# Fitting a minibinder to the helices of a Lysobacter lipase modulator

The target, a lipase modulator from Lysobacter (the sequence may cover just one domain), poses a problem of mixed chemistry. Its binding site is a helical surface where leucine, isoleucine, valine and methionine lie among arginines and glutamates. A binder has to cover the greasy parts while leaving the charged groups either paired or in water. The structures and binding effects described here all come from computation rather than measurement, and they may be mistaken.

Target sequence: MVVLVLGIGGTLGVAQWRQAAPPVAAATDRTDNPGTARGNPGVPEAWRNDPRVRAYRDRLAFQRDARLFARQAAGLDPAERARRAGRLASAIDHYERAGELSAGETLMLRIGLIRADDGDEATQVRRITDLVERYRAHARARNAAFLQAQRNDPAFNDYKHREARIVREVMAMTRIPGGLPRDTYLRQRLQQERQLAYADTH

Starting minibinder, 75 residues: NNREKLEEFADRLEERKSDGSDDPDIEEEFARLFVHFLRNDDFDLAAELLREFLRLFPGSLSSVFDDIFDEFDQD

Predicted complex (target, then binder):
Amino acid sequence: MVVLVLGIGGTLGVAQWRQAAPPVAAATDRTDNPGTARGNPGVPEAWRNDPRVRAYRDRLAFQRDARLFARQAAGLDPAERARRAGRLASAIDHYERAGELSAGETLMLRIGLIRADDGDEATQVRRITDLVERYRAHARARNAAFLQAQRNDPAFNDYKHREARIVREVMAMTRIPGGLPRDTYLRQRLQQERQLAYADTH
Amino acid sequence: NNREKLEEFADRLEERKSDGSDDPDIEEEFARLFVHFLRNDDFDLAAELLREFLRLFPGSLSSVFDDIFDEFDQD
Repeated sequence: MVVLVLGIGGTLGVAQWRQAAPPVAAATDRTDNPGTARGNPGVPEAWRNDPRVRAYRDRLAFQRDARLFARQAAGLDPAERARRAGRLASAIDHYERAGELSAGETLMLRIGLIRADDGDEATQVRRITDLVERYRAHARARNAAFLQAQRNDPAFNDYKHREARIVREVMAMTRIPGGLPRDTYLRQRLQQERQLAYADTH
Repeated sequence: NNREKLEEFADRLEERKSDGSDDPDIEEEFARLFVHFLRNDDFDLAAELLREFLRLFPGSLSSVFDDIFDEFDQD
């Protein structure tokens, strides 16, 4: 059985189905009129201005750059390698803080940076071991904080979990009900879920 | 369950170390389990697996990096 991981090669499964930015872009334009830049919402210019579409494109570019760097680092001049490693490390930190990368995705990308470093094997092994142990500690801390946040705001936590599940479910569908564009259907599902969560709090 | 998978693999590691086997399949299987645990955010099990592998085969991690990245890219 083939595991369907869209964007294999550095694109983690969560990141692929978490392409929430594409649903917004697709929800704004399913009429493909390439010659009309201002005739309809969702033309390419409108997509470029949507913050969620830009965020999605930026994350895809980051993932591509990280994969290419992992393959090309040995061939780069050391100063260029260090500059690219620094930029990628900063981007990883940014996406991790923003919740745009799963912890597993983040760990794999950081392992790739350690491997691309000029350190000897023993140093790389030590760094990777320490990194995995840090993520173990981070996961335990996040789980404790999640349980505390759930006690403090269970309705919000339920809504956020359902929202993430809806995105995963819709992106995994092979056929969209009613023949709707996928992003249009996703937007409707997310709006319905927001309305239900608000009604439950009344 | 995932802890059971780790324990079964750890037993196989001990057995292979004891009989002196240098089985390349064990490195590929390590990579599959490690990536599987990372995809599930199972960092307790990933850390235990890594520590157990390094304890028994301390010079082998560099040889499995390519297997780990290949496995991660497949999914």

In the starting model, binder residues F34 and L38 of helix 2 rest against target I111 and M108. Helix 3 sets F43, L50 and L54 against a stretch that includes target L107, Y135, V132 and V125, while its D44 and R51 form salt bridges. Helix 4 brings L61, F65, I68, F69 and F72 to the surface around target V125, I128, G112 and M108.

Each round makes one substitution in the binder and compares the result with the working design, the best version so far.

## Round 1: F72W

Binder F72, near the end of helix 4, lies against target E105 and M108. With tryptophan in its place, the design is a better predicted binder, and F72W enters the working design.

W72 touches the same residues. The likely gain is in coverage, since the larger indole ring can spread over more of the methionine and the nonpolar stem of the glutamate.

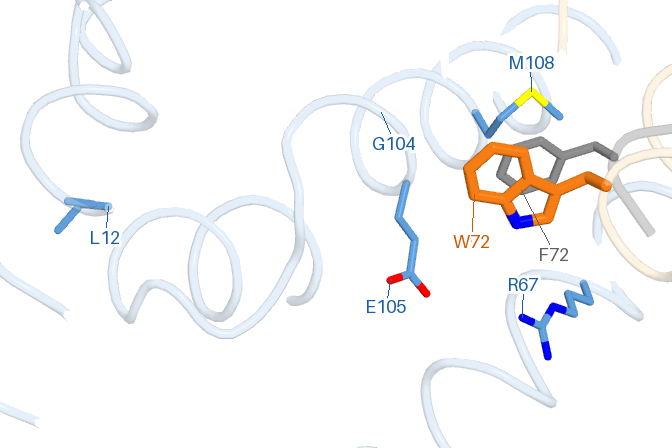
F72W near target L12, R67, G104, E105 and M108, with the old side chain in gray, the new one in orange and target residues in blue. In every panel, a dashed line is a polar contact in that particular model; the text follows the consensus of the predictions, so the two can differ.

## Round 2: F69T

One turn back along helix 4, binder F69 now reaches target A70, M108, I111, G112 and R115. Threonine here makes a comparable predicted binder, so the working design keeps F69.

T69 only grazes M108. Elsewhere, binder F34 leaves target I111, binder D41 loses its hydrogen bond to the target backbone, and binder F43 picks up target A139. The contacts do not explain why giving up so much costs so little.

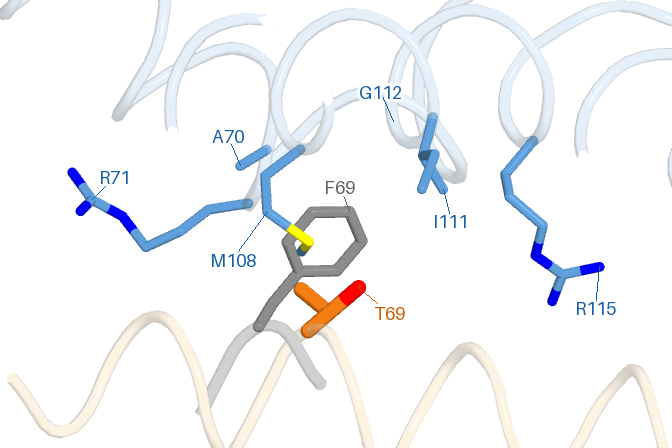
F69T with target A70, R71, M108, I111, G112 and R115.

## Round 3: A46S

Binder A46, in helix 3, makes only glancing contact with target V132. The serine version is neither a better nor a poorer predicted binder, and it is set aside.

S46 is just as distant from the valine. Binder F69 trades its contact with target R115 for a backbone hydrogen bond to target R71. The added hydroxyl finds no partner on the target, which probably leaves it little to contribute.

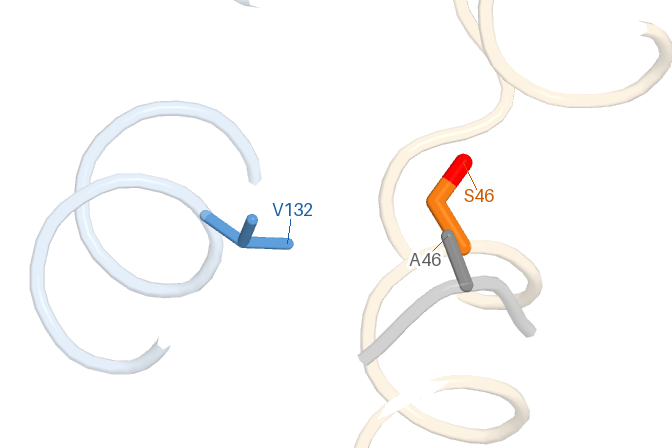
A46S beside target V132.

## Round 4: W72T

Binder W72 covers target E105 and M108. Changing it to threonine gives a far poorer predicted binder, and tryptophan stays.

T72 has no lasting contact with the target. Binder F69 also loses target R115, and the salt bridge from binder D70 to target R71 disappears, although binder F65 gains target I111. Threonine seems too short to reach the surface the ring covered, and its branched side chain is also a modest helix former.

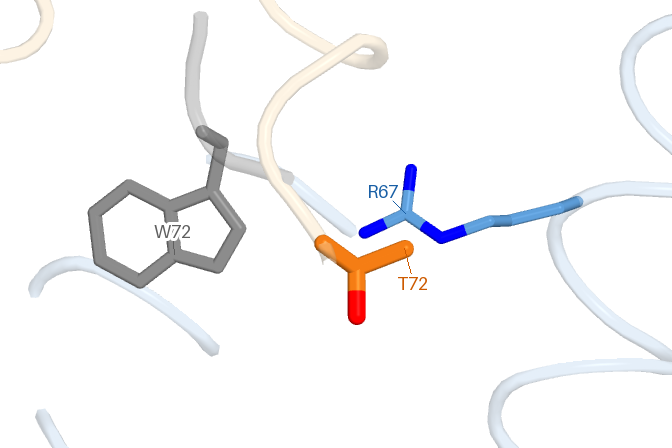
W72T near target R67, with the old binder superimposed on the new pose.

## Round 5: D66E

Binder D66, in helix 4, forms a salt bridge with target R115. Lengthening it to glutamate yields an equivalent predicted binder, and the substitution is not kept.

E66 pairs with target R71 instead, while binder F69 slips away from R115. One arginine partner replaces another, plausibly an even exchange.

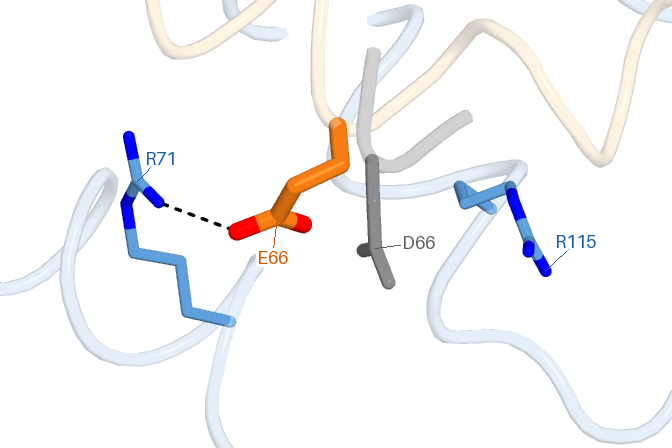
D66E with target R71 and R115.

## Round 6: W72N

This round puts asparagine in place of binder W72, the ring that lies over target E105 and M108. The result is a much poorer predicted binder, so the working design is unchanged.

N72 still meets M108 but loses E105, and binder F69 loses target R115. New contacts appear, from binder V35 to target M108, binder F65 to target I111 and the backbone of binder S62 to target R115, but they do not make up the difference. With tryptophan ahead of phenylalanine, and both small polar residues far behind tryptophan, the position appears to need a broad nonpolar face.

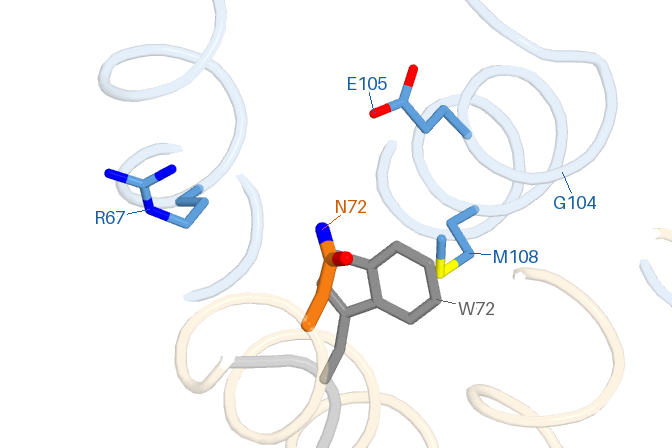
W72N with target R67, G104, E105 and M108.

## Round 7: D41N

Binder D41 sits in the loop between helices 2 and 3 and hydrogen bonds to the backbone of target G104. With the neutral amide, the design is about as good a predicted binder as before, and D41 remains.

N41 merely brushes target A103 and G104. The lost bond was probably worth little, as often happens when water can take the place of a polar partner.

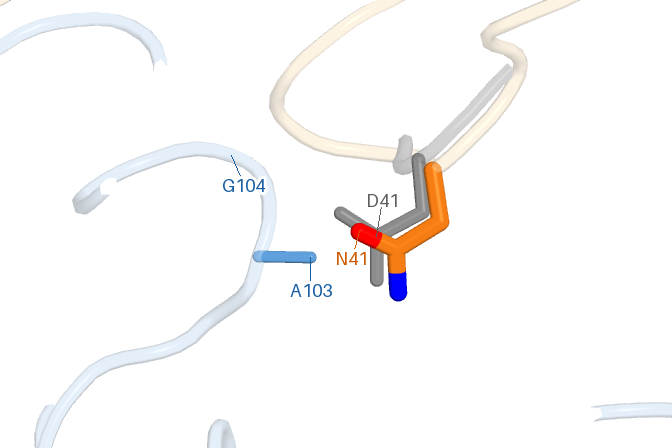
D41N next to target A103 and G104.

## Round 8: L54F

Binder L54, in helix 3, rests on target V125. Phenylalanine makes the design a better predicted binder, and the working design now carries L54F/F72W.

F54 stays on V125, but its surroundings adjust. Binder L50 gains target I128, and binder L61 gains both a contact with target R115 and a backbone hydrogen bond to target E121. In exchange, binder F65 leaves I128, and binder D41 and F43 lose their hold on target G104. The larger, rigid ring may fill the space by V125 more fully and seat the neighboring leucines more favorably.

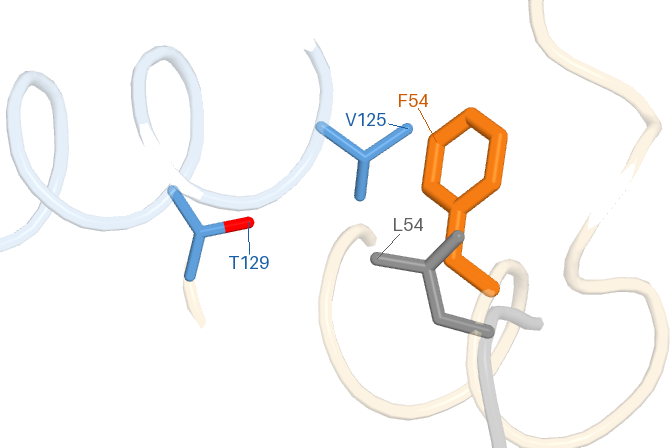
L54F with target V125 and T129.

## Round 9: R51K

Binder R51, in helix 3, forms a salt bridge with target E133 but also lies near the like charge of target R136. The lysine variant is a similar predicted binder and is not carried forward.

K51 keeps the bridge, touches target T129 and is no longer close to R136. Either positive side chain can evidently pair with E133, and easing the possible repulsion brings no clear predicted benefit.

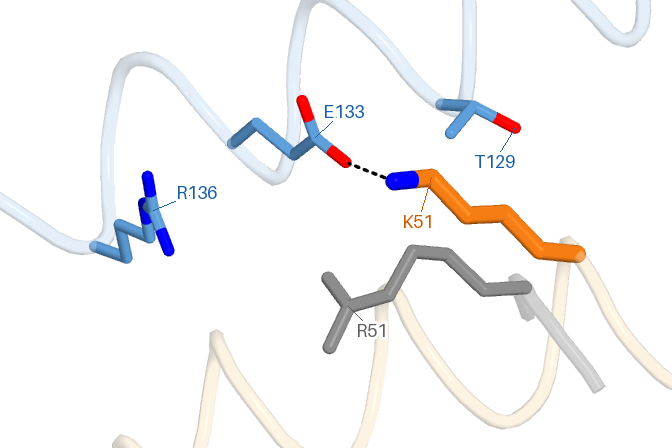
R51K among target T129, E133 and R136.

## Round 10: D66N

In the current working design, binder D66 only skims target R71. Removing its charge with asparagine leaves an essentially unchanged predicted binder, so aspartate stays.

N66 makes no consistent contact with the target. Aspartate, glutamate and asparagine have now all fared alike here, which suggests that the salt bridges seen at this position are incidental.

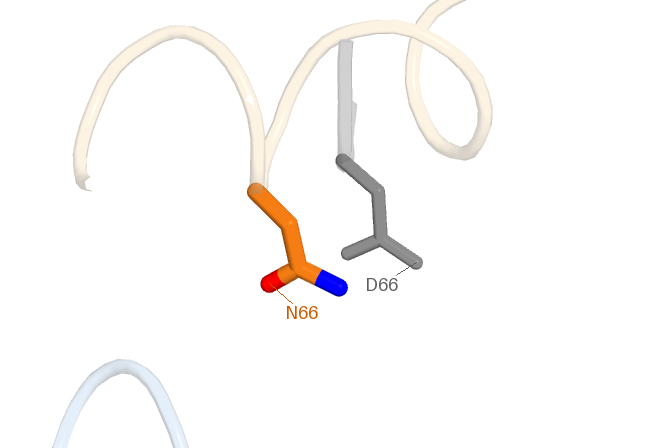
D66N, with no target residue near enough to be drawn.

## Round 11: D75Y

Binder D75, the last residue of the chain, has no settled contact with the target. A tyrosine there produces a predicted binder on a par with the working design, and it is dropped.

Y75 finds no regular partner either. An aromatic ring helps when it has a surface to lie on, and this probably mobile chain end does not seem to hold it against one.

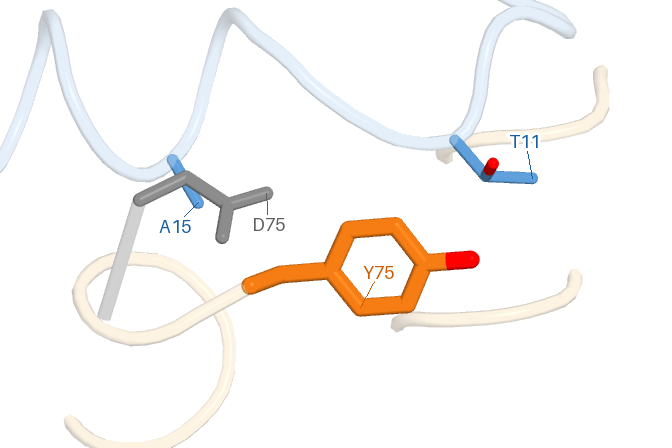
D75Y near target T11 and A15, with the old binder overlaid on the new pose.

## Round 12: F69Q

Binder F69 now lies against target A70, M108 and G112, with its backbone hydrogen bonded to target R71. The glutamine version is once more a comparable predicted binder, and F69 is retained.

Q69 only lightly meets R71, M108 and G112. As with threonine, the contacts thin out at no clear predicted cost, and they do not reveal why. A residue can look well placed in a model without the prediction depending on it.

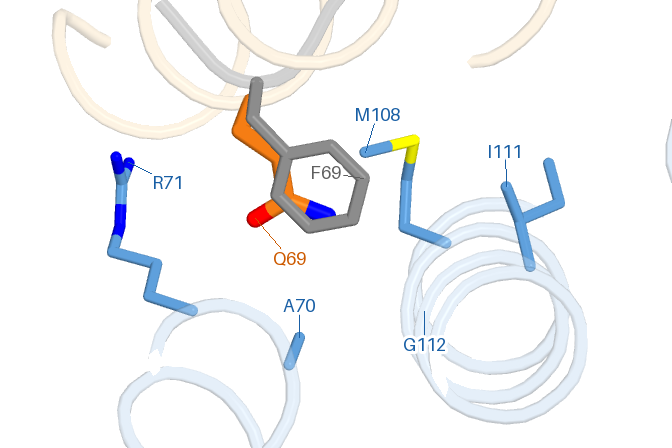
F69Q with target A70, R71, M108, I111 and G112.

## Round 13: F54M

Binder F54 sits against target V125. Methionine in its place gives a poorer predicted binder, so phenylalanine stays.

M54 contacts target T129 instead. The contacts gained with L54F vanish: binder L50 leaves target I128, and binder L61 loses target R115 and its backbone bond to target E121. Binder F43, S62 and F65 gain contacts with target G104, E121 and I128, respectively, without compensating. Since leucine and methionine both trail phenylalanine, hydrophobicity alone seems insufficient, and the ring's bulk and shape probably matter.

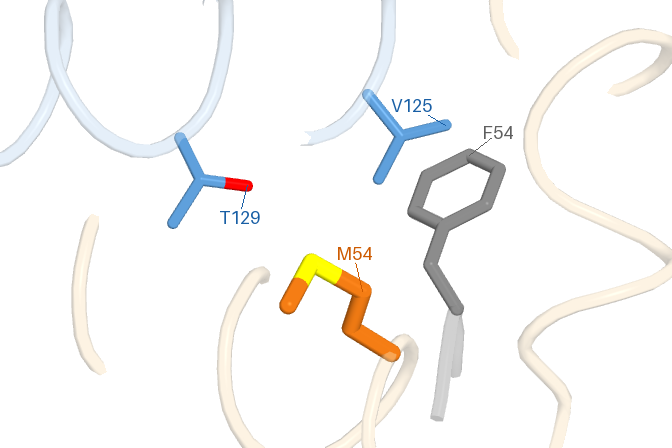
F54M with target V125 and T129.

## Round 14: A47D

Binder A47, in helix 3, is just within reach of target V132, E133 and R136. With aspartate, the design is no better and no poorer a predicted binder, and alanine is kept.

D47 leans on R136 and forms a salt bridge with it. Meanwhile, the hydrogen bonds from the backbone of binder L61 to target E121 and from binder W72 to target E105 are lost. These changes may cancel, or R136, already paired with binder D44, may gain little from another acid.

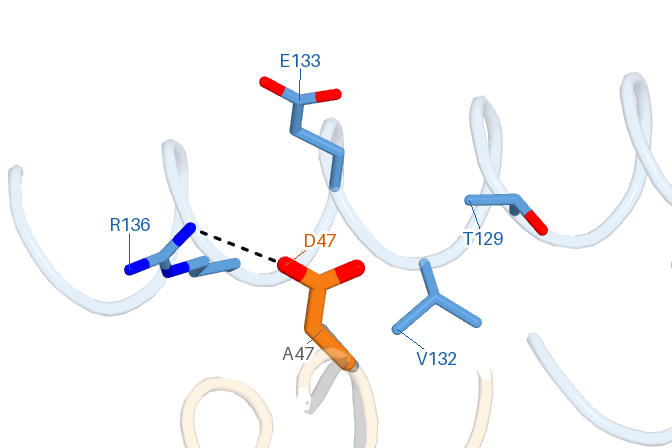
A47D with target T129, V132, E133 and R136.

## Round 15: D44W

Binder D44, early in helix 3, lies against target R136 and forms a salt bridge with it. The tryptophan variant is a poorer predicted binder and is not adopted.

W44 still touches R136, but the salt bridge is gone. Tryptophan can stack against arginine, yet here that appears to be a weak replacement for the charge pair. This one variant cannot separate the loss of charge from the effect of added bulk.

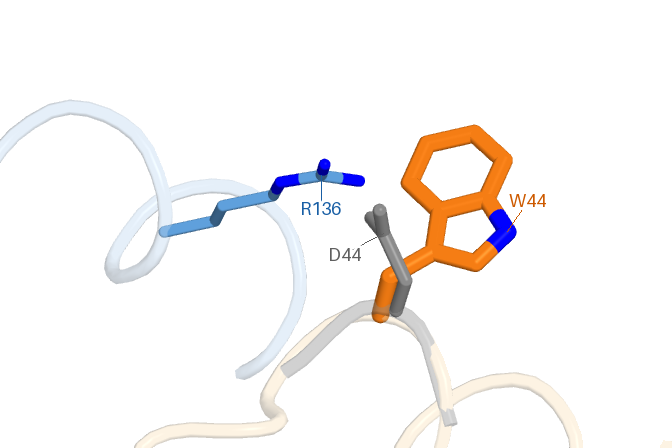
D44W beside target R136.

## The resulting design: L54F/F72W

The best design overall carries L54F/F72W. It is a far better predicted binder than the starting sequence, and its interface is modelled with confidence.

Final sequence: NNREKLEEFADRLEERKSDGSDDPDIEEEFARLFVHFLRNDDFDLAAELLREFFRLFPGSLSSVFDDIFDEWDQD

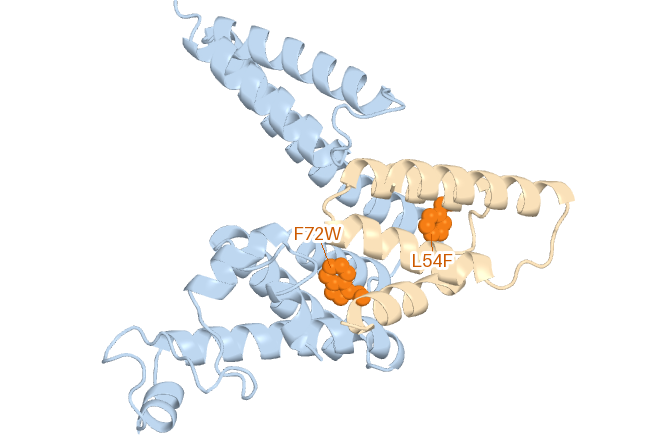
The whole final complex, with the target in pale blue, the binder in pale orange and the side chains that differ from the start as orange spheres.

## What this target wants from a binder

The predictions favor large aromatic side chains at two binder positions that already touch the target. Position 72 does best with tryptophan, which covers target G104, E105 and M108 and hydrogen bonds to E105 in the final model. Position 54 does best with phenylalanine against target V125. Among the charged positions, the clearest preference is at 44, where aspartate pairs with target R136.

Binder F34, L38, F43, L50, L61, F65 and I68 complete the modelled nonpolar face, covering target residues such as L107, M108, I111, I128 and V132. None was varied, so their importance is inferred from contacts alone, and the tolerance of position 69 shows the limits of that inference. Position 51 accepts arginine or lysine opposite target E133, and the substitutions tried at 41, 46, 47, 66 and 75 make little predicted difference.

The predictions argue against small polar residues at 72, leucine or methionine in place of the ring at 54, and tryptophan in place of the acid at 44. They favor fuller coverage of the nonpolar patches at target M108 and V125, with the existing charge pair to target R136 left intact.